How does a helix grip a surface made largely of β-strands? This site, on a DUF3027 domain-containing protein from Actinomadura, presents nonpolar side chains and polar backbone groups, with several arginines around them. A binder has to cover the nonpolar patch without leaving buried polar groups short of partners.

The target sequence is: MSFAAPRHARTTADEPMPTGERRSFLNELDAAVRRHGGMSCGVVPREGSPVLLVINAEVPRRSVEVSADFVDRCWWFTWAESGATIGTVDDVDGVADVVGRAVGVQRWVRP

The starting design, a 94-residue minibinder, is: SKTEEAIERLKDTLYVLVLEFKFVLDELEDNLGDKKKVEKLRKRLRSIKSIAFETIDEFAEEYGFSEEQKKEFESEAENVFRELEKEEEEILAQ

In silico complex, binder last:
């Protein structure tokens, strides 16, 4: 994958651009939430940082927002409102399950 | 293609933002007697609209949408939010 620098942008490390990795992890969680079912979601900007907005498809008033933060040399998904950690980005499906429980999705029809 | 997938993701994301707007409208209607809460909810409505257009910009830049594709999303979003803002006005006129 080539990375095309903007015409006048800095491609060096003197001005960090953390949103690329954060967005990539949130995109993976987006896909996992969609596979989980019962939820609708999308990655949206909030004050210059991406978050995953998740709503219960049957009770849309139930919603949460998930961020991705780098803590102790590891990437974590976090609740955007509180900053509390949900799980590491390596456990995308586990985090999707926690998010589903938080918005009230019933895992009634498990295989 | 990557661009076709990004278009579908943008559509889904805009749908979620429109749904959020509608639920804030419901909260607005339920709290018309609380002037301070009305002000806060109206500010939130403006933020949701702003985020929708910012999201279109971000997707267009990251995934290389043509100007025609970008304008198409902007035009549709503008139409949708215009209708939602009419609902906001009707609620406030009660």
């Amino acid at each position: 994958m080539s990375f095309a620098a903007p015409r006048h942008a800095r491609t060096t490390a003197d001005e960090p651009m953390p949103t690329g990795e954060r967005r990539s992890f949130l995109n993976e969680l987006d896909a996992a939430v969609r596979r989980h079912g019962g939820m609708s979601c999308g990655v949206v900007p909030r004050e210059g940082s991406p978050v995953l907005l998740v709503i219960n498809a049957e009770v849309p008033r139930r919603s949460v927002e998930v961020s991705a933060d780098f803590v102790d040399r590891c990437w974590w998904f976090t609740w955007a409102e509180s900053g509390a950690t949900i799980g590491t980005v390596d456990d995308v499906d586990g985090v999707a399950d926690v998010v589903g429980r938080a918005v009230g999705v019933q895992r009634w029809v498990r295989p | 293609s990557k661009t076709e997938e990004a278009i579908e993701r943008l559509k889904d994301t805009l749908y979620v933002l429109v749904l959020e707007f509608k639920f804030v409208l419901d909260e607005l209607e339920d709290n018309l007697g609380d002037k301070k809460k009305v002000e806060k909810l109206r500010k939130r409505l403006r933020s949701i609209k702003s985020i929708a257009f910012e999201t279109i910009d971000e997707f267009a830049e990251e995934y290389g949408f043509s100007e025609e594709q970008k304008k198409e999303f902007e035009s549709e979003a503008e139409n949708v939010f215009r209708e939602l803002e009419k609902e906001e006005e009707e609620i406030l006129a009660q």

All structures and binding outcomes here are computed, and none has been measured. Each design is built on the current lead and compared with it. Mutations always refer to the binder, which meets the target through its first two helices.

Phe23, in the binder's first helix, rests against Arg61 in a target loop. Is F23A predicted to be neutral for binding?

Prediction: No, it is highly beneficial. Ala23 touches both Pro60 and Arg61 of the loop, and Arg61 gains a backbone hydrogen bond from binder Asp26 and a salt bridge with binder Asp30. Removing the ring probably lets the helix settle closer. This design becomes the current lead.

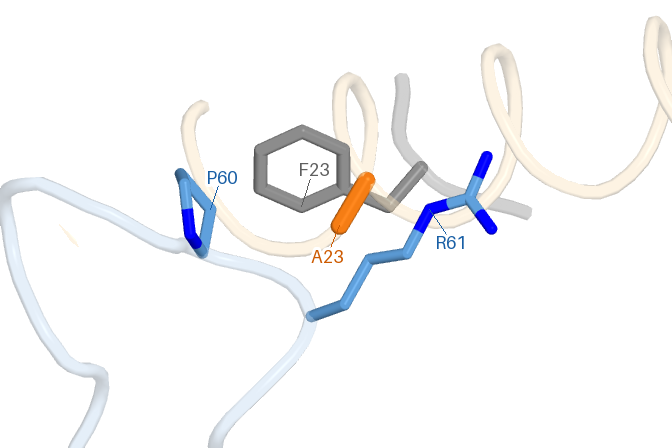
F23A beside target Pro60 and Arg61, with the old side chain in gray, the new one in orange and target residues in blue. Only one of the repeated predictions is pictured each time, with dashes for its possible hydrogen bonds; the text counts only contacts that most of the models share.

In the first helix, Asp12 forms a salt bridge with target Arg34, while Asp26 has its new bond to Arg61. Should D12Y+D26H weaken binding?

Prediction: Yes, greatly. Neither new residue keeps a steady contact, the binder shifts, and its Arg9 loses a hydrogen bond to target Asn27. Removing two acids that face arginines is a plausible cause, though their shares cannot be separated.

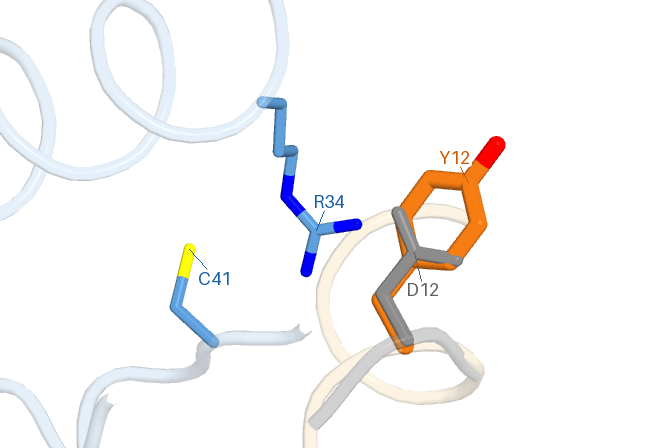
D12Y with target Arg34 and Cys41.

Binder Thr13 lies against target Gly42, and Glu58, in the second helix, pairs with target Arg23 and touches Pro45. Is T13S+E58D expected to bind more tightly or more loosely?

Prediction: More tightly. Ser13 stays on Gly42 and adds a hydrogen bond to the backbone of target Val43, while the shorter Asp58 hardly reaches its partners. The new bond may outweigh the lost salt bridge. Both mutations are carried forward.

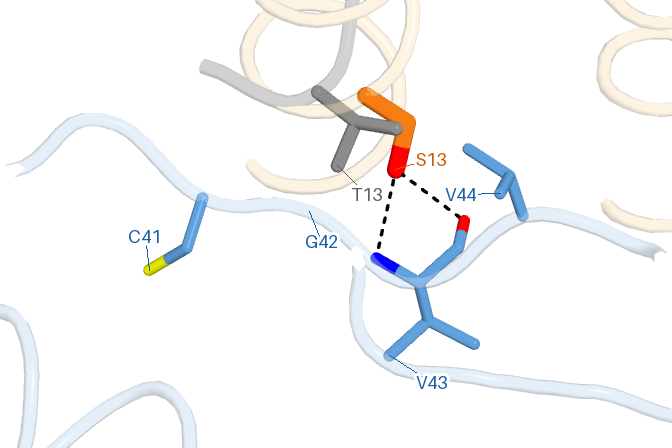
T13S with target Cys41, Gly42, Val43 and Val44.

Leu17, in the first helix, sits against Val44 on a target strand. Is modelled binding enhanced by L17D?

Prediction: No, it is sharply diminished, and no reliable bound arrangement emerges. A carboxylate against valine would probably give up its water and get little in return.

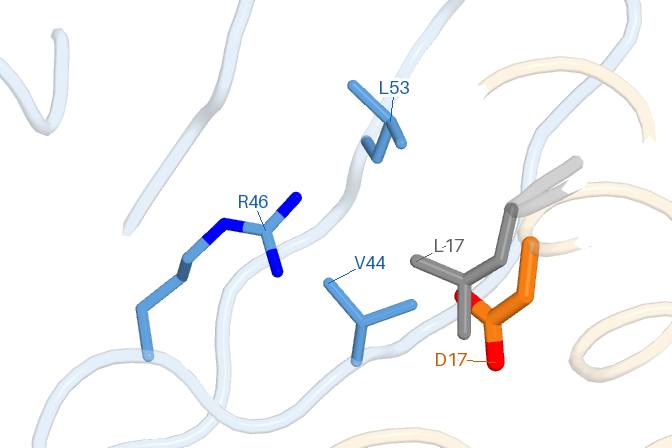
L17D with target Val44, Arg46 and Leu53.

The binder's Arg44, in the second helix, lies near the like charge of target Arg46. Should the binder do better with R44Y?

Prediction: No, far worse. The binder cannot be placed on the target with confidence. Removing a like charge might seem helpful, and the contacts do not explain this result.

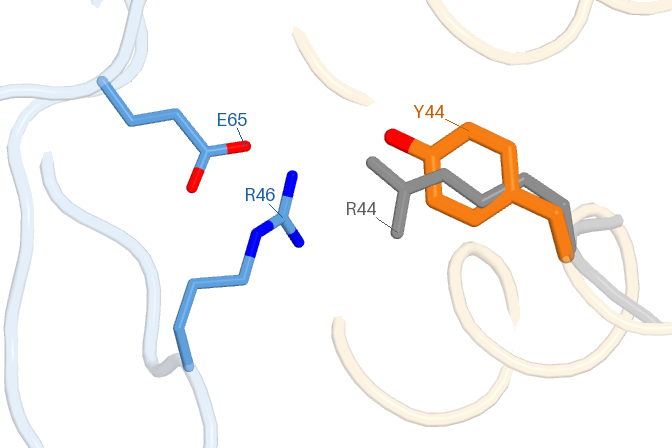
R44Y laid onto the earlier design's pose, with target Arg46 and Glu65.

Binder Val16 nestles among Ser40, Cys41, Leu53 and Ile55 on the target's strands. How is V16I expected to change binding?

Prediction: It erodes binding. Ile16 keeps those neighbours and adds Gly42, but the binder moves, losing contacts at its positions 13, 23 and 51. The space seems already full with valine, so one more carbon may dislodge the helix.

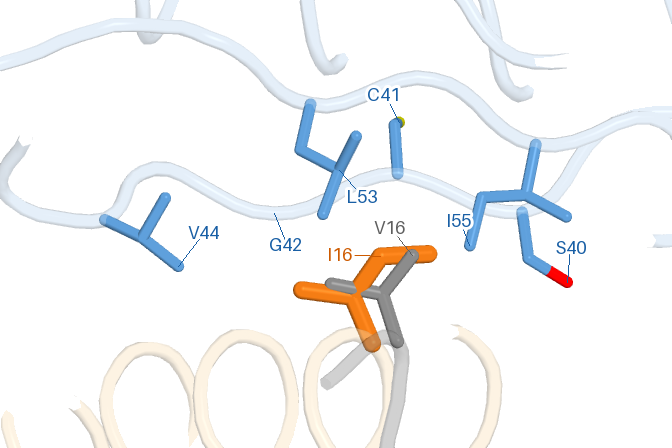
V16I among target Ser40, Cys41, Gly42, Val44, Leu53 and Ile55.

Binder Asp12 and Asp26 engage target Arg34 and Arg61, respectively. Is D12R+D26K predicted to be a neutral change?

Prediction: No, it is severely detrimental. The binder docks differently, with Arg12 touching target Val44 and pairing with Glu65, and Lys26 has no lasting partner. Positive charges facing arginines likely disfavor the original arrangement.

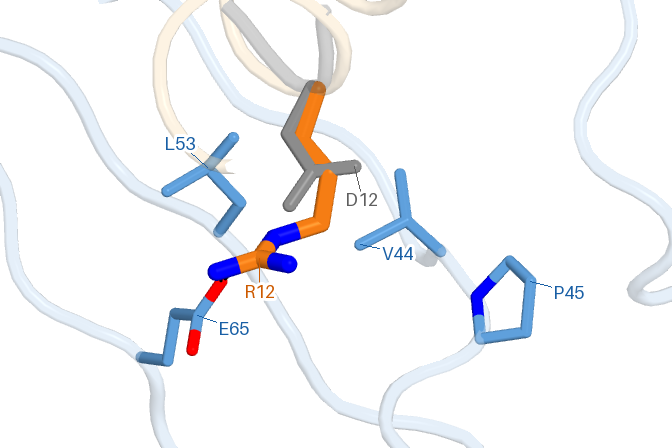
D12R with target Val44, Pro45, Leu53 and Glu65, the old binder laid onto the new pose.

Binder Asp26 meets target Arg61 through a backbone hydrogen bond. Should D26E weaken binding?

Prediction: No, binding looks unaffected. Glu26 keeps the bond and adds a salt bridge to Arg61. That arginine already pairs with binder Asp30, so a second acid may add little. The current lead keeps Asp26.

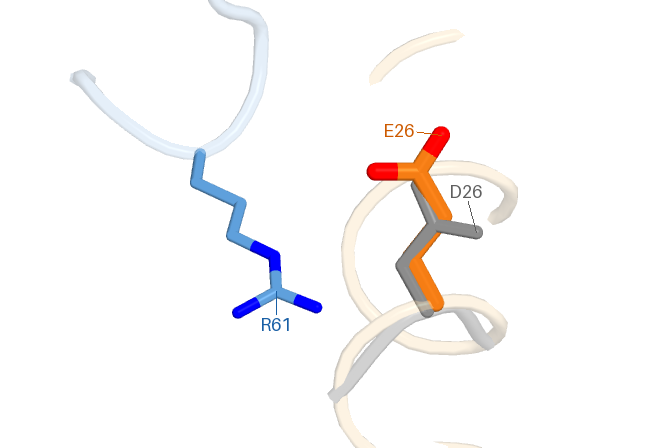
D26E beside target Arg61.

Binder Asp12 rests on and pairs with target Arg34, and binder Arg44 is near target Arg46. Is D12K+R44F expected to be a tighter or a looser binder?

Prediction: Much looser. Lys12 puts a positive charge against Arg34, Phe44 finds no steady partner, and the binder shifts. Repulsion is a likely contributor, but an aromatic residue at position 44 was costly by itself, so either mutation could be responsible.

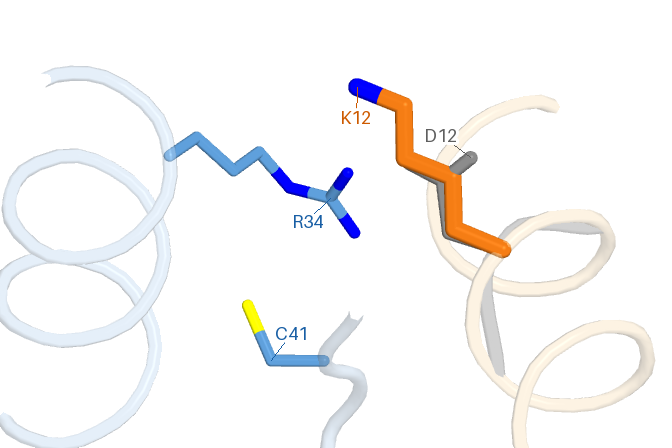
D12K with target Arg34 and Cys41, the old binder laid onto the new pose.

Leu19, in the first helix, only grazes target Ser40, Ile55 and Pro60. Does L19V enhance modelled binding?

Prediction: No, it diminishes it greatly. The binder shifts, leaving Val19 brushing target Arg34 and Cys41. Such light contacts hardly explain the loss. Leucine's shape may help seat the helix, and β-branched valine is also less suited to helices.

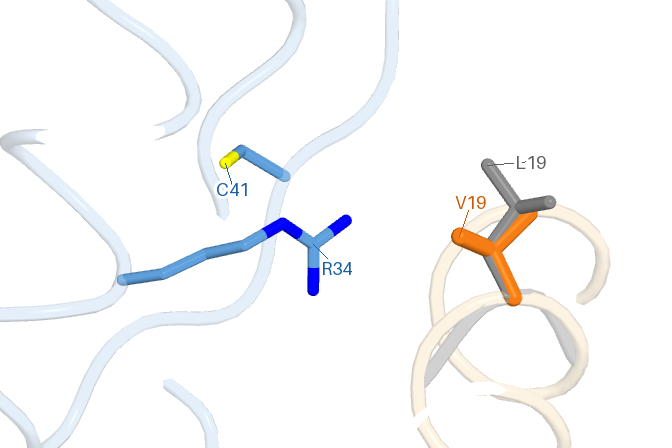
L19V with target Arg34 and Cys41, the old binder laid onto the new pose.

In the second helix, Ile51 leans on target Pro45 and Arg46, while Glu62 just reaches target Arg23. Should binding be better with I51T+E62V?

Prediction: Yes, better. Thr51 touches target Val44 and Pro45 and hydrogen-bonds to Arg46, while Val62 settles against Arg23. Threonine's methyl and hydroxyl seem to suit this mixed surface, and valine may use the arginine's nonpolar stem. Neither can be credited alone, and both join the current lead.

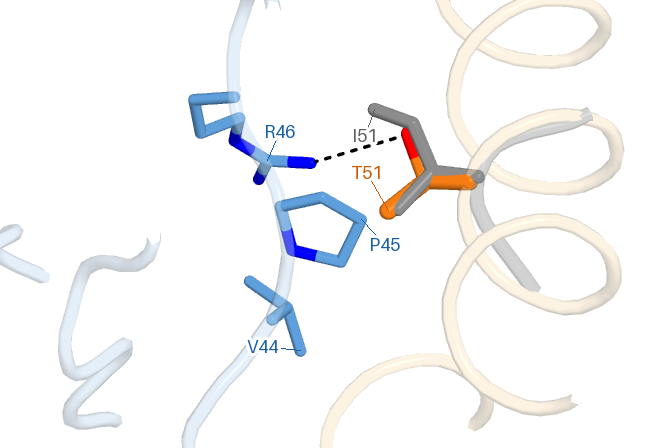
I51T with target Val44, Pro45 and Arg46.

Binder Leu19 lightly touches target Ser40, Ile55 and Pro60, and Tyr63, in the second helix, hydrogen-bonds to target Asn27. What is L19F+Y63I expected to do to binding?

Prediction: It erodes binding badly. Phe19 presses on all three neighbours plus target Ala57, but Ile63 has no steady contact, and binder positions 13, 23 and 62 lose contacts. The ring may prop the helix away, the tyrosine's bond may be missed, or both.

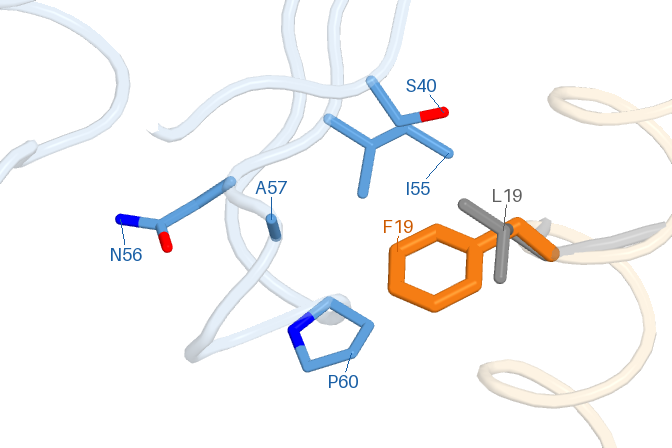
L19F with target Ser40, Ile55, Asn56, Ala57 and Pro60, the old binder laid onto the new pose.

Glu54, in the second helix, now only skims target Pro45. Is E54Q predicted to be neutral?

Prediction: Yes, neutral. Gln54 sits more fully against Pro45, but the charge here appears to matter little, as befits a nonpolar neighbour. Glu54 stays.

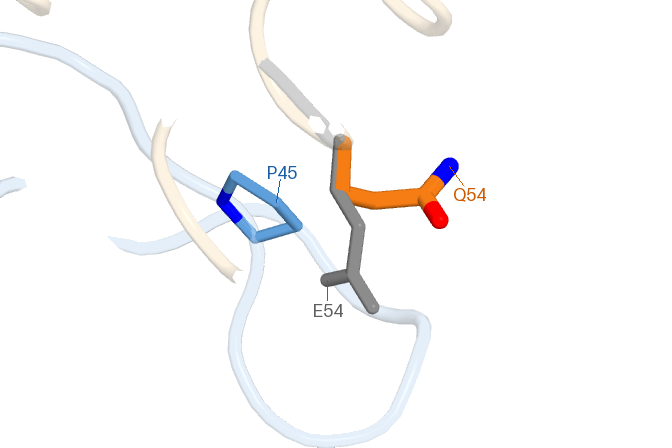
E54Q beside target Pro45.

Binder Glu20 pairs with target Arg46 and touches Leu53, but lies near the like charge of Glu65. Binder Asp26 bonds to target Arg61. Should E20I+D26L weaken binding?

Prediction: No, binding looks much the same. Ile20 meets target Leu53 and Ile55, and binder Leu17 and Leu19 gain nonpolar contacts. Leu26 has no steady partner, and binder Asp30 loses its salt bridge. Better packing may offset the polar losses. The pair is not kept.

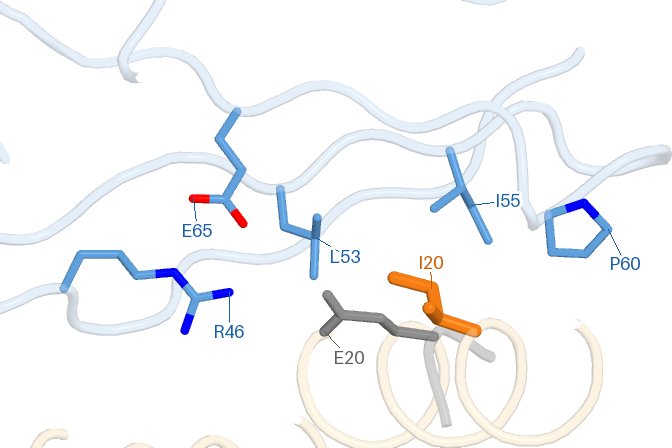
E20I with target Arg46, Leu53, Ile55, Pro60 and Glu65.

Binder Ser13 lies on target Gly42 and bonds to the Val43 backbone. Is the S13T design expected to bind more tightly or more loosely?

Prediction: More loosely. Thr13 still touches Gly42, but the hydrogen bond disappears, as does binder Val62's contact with target Arg23. The extra methyl probably keeps the hydroxyl from its bonding position. This reversal suggests that serine contributed to the earlier T13S+E58D gain.

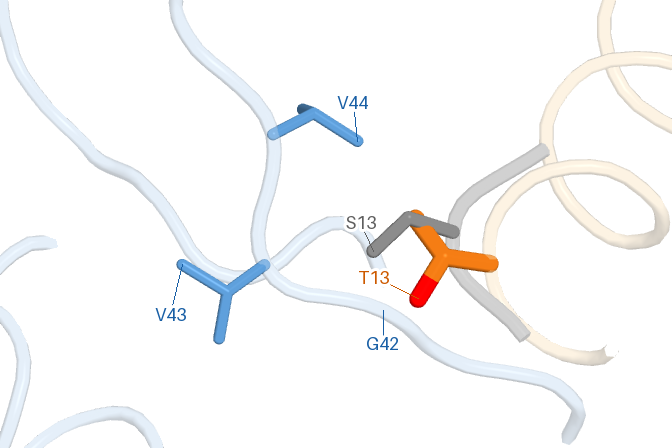
S13T with target Gly42, Val43 and Val44.

The current lead's Ser13 has its hydroxyl against the target strand at Gly42 and Val43. Is modelled binding enhanced by S13D?

Prediction: No, it drops steeply. Asp13 only skirts the strand and the binder shifts, with its Arg9 now pairing with the target's Asp30. Aspartate is larger, charged and unable to donate a hydrogen bond, which likely suits this close approach poorly.

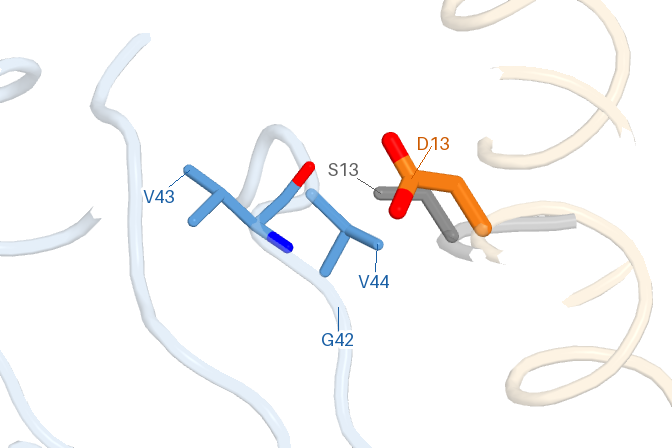
S13D with target Gly42, Val43 and Val44.

In the second helix, Asp58 faintly contacts target Arg23 and Pro45, and Phe59 faintly contacts Arg23 and Val43. Should the binder do better with D58S+F59Y?

Prediction: No, about the same. Ser58 hydrogen-bonds to Arg23 and Tyr59 to the Val43 backbone, but the binder shifts and its Glu20 leaves target Leu53. The new bonds may merely replace bonds to water. Neither mutation is adopted.

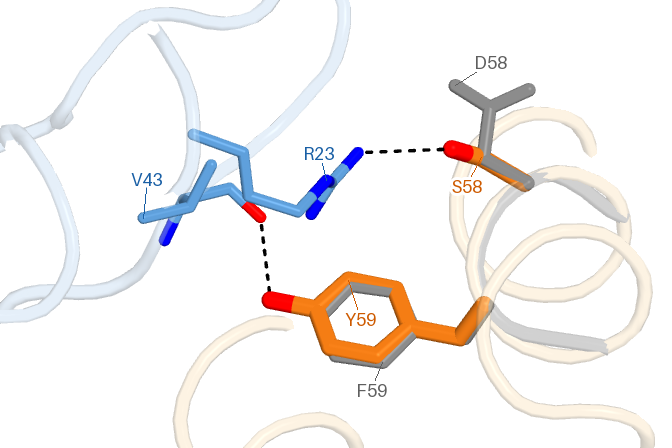
D58S+F59Y with target Arg23 and Val43, the old binder laid onto the new pose.

Tyr15, in the first helix, makes only glancing contact with target Ser40. How is Y15R expected to affect binding?

Prediction: It leaves binding about as it is. Arg15 has no persistent partner, and nearby packing rearranges a little. This position probably faces mostly solvent. Tyr15 stays.

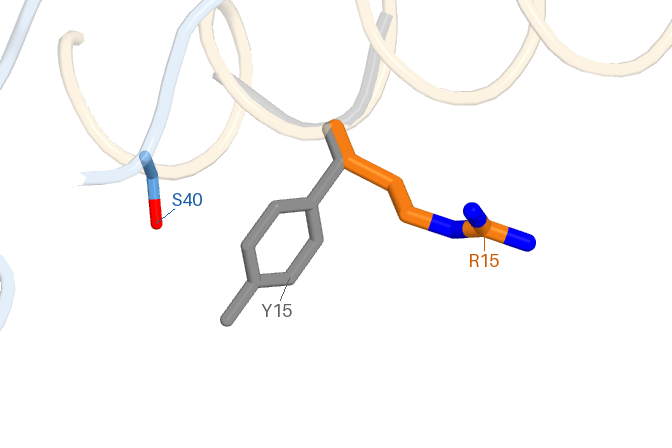
Y15R beside target Ser40.

Binder Asp12 pairs with target Arg34, and Leu17 covers target Val44. Is D12R+L17W predicted to be neutral?

Prediction: No, it is strongly detrimental. The binder adopts another orientation, with Arg12 pairing with target Glu65 near Arg46, and Trp17 lying on Ser40 and Ile55. Arg12 also found Glu65 in D12R+D26K, so charge reversal may drive the move, though tryptophan's bulk could contribute.

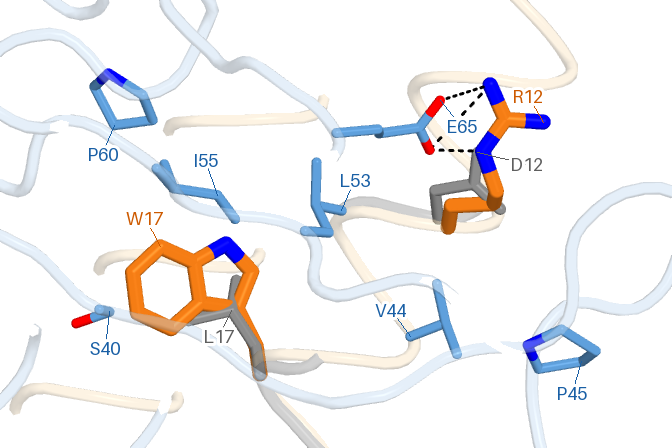
D12R+L17W with target Ser40, Val44, Pro45, Leu53, Ile55, Pro60 and Glu65, the old binder laid onto the new pose.

The best design overall carries T13S+F23A+I51T+E58D+E62V. It has a confidently modelled interface and is predicted to bind far better than the starting design.

Its sequence is: SKTEEAIERLKDSLYVLVLEFKAVLDELEDNLGDKKKVEKLRKRLRSIKSTAFETIDDFAEVYGFSEEQKKEFESEAENVFRELEKEEEEILAQ

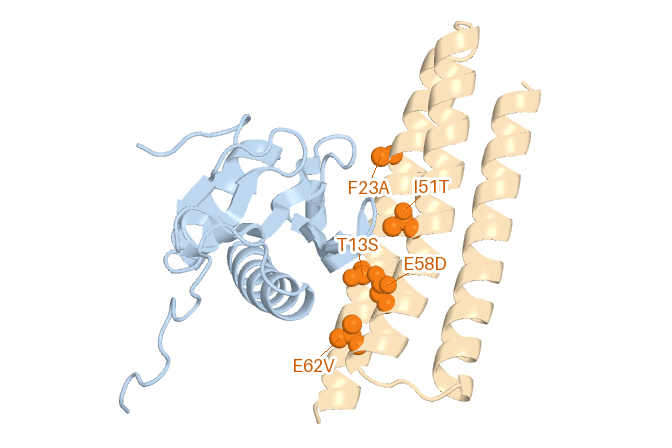
The final complex, with the target in pale blue, the binder in pale orange and side chains that differ from the start as orange spheres.

What does this target want? The predictions favor a first helix that lies close to the strands, with small residues at the tight spots: Ser13 bonding to the target's Val43 backbone, and Ala23 against its Pro60 and Arg61. Between them, they favor moderate nonpolar side chains, with Val16 among target Ser40, Cys41, Leu53 and Ile55, Leu17 on Val44, and Leu19 at the margin.

Around this core, the favored binder offers Asp12 to target Arg34, Asp26 and Asp30 to Arg61, and hydrogen bonds from Arg9 and Tyr63 to Asn27. Every design replacing Asp12 fares far worse, although each has a second mutation. On the second helix, Thr51 and Val62 are favored as a pair. Positions 15, 26 and 54 tolerate some change, as do 20, 58 and 59 in the combinations tried.

The predictions disfavor extra bulk at 13, 16 or 23, an acid at 13 or 17, valine at 19, and an aromatic residue in place of binder Arg44. Added contacts alone are a poor guide, since they can come with the rest of the binder slipping out of place.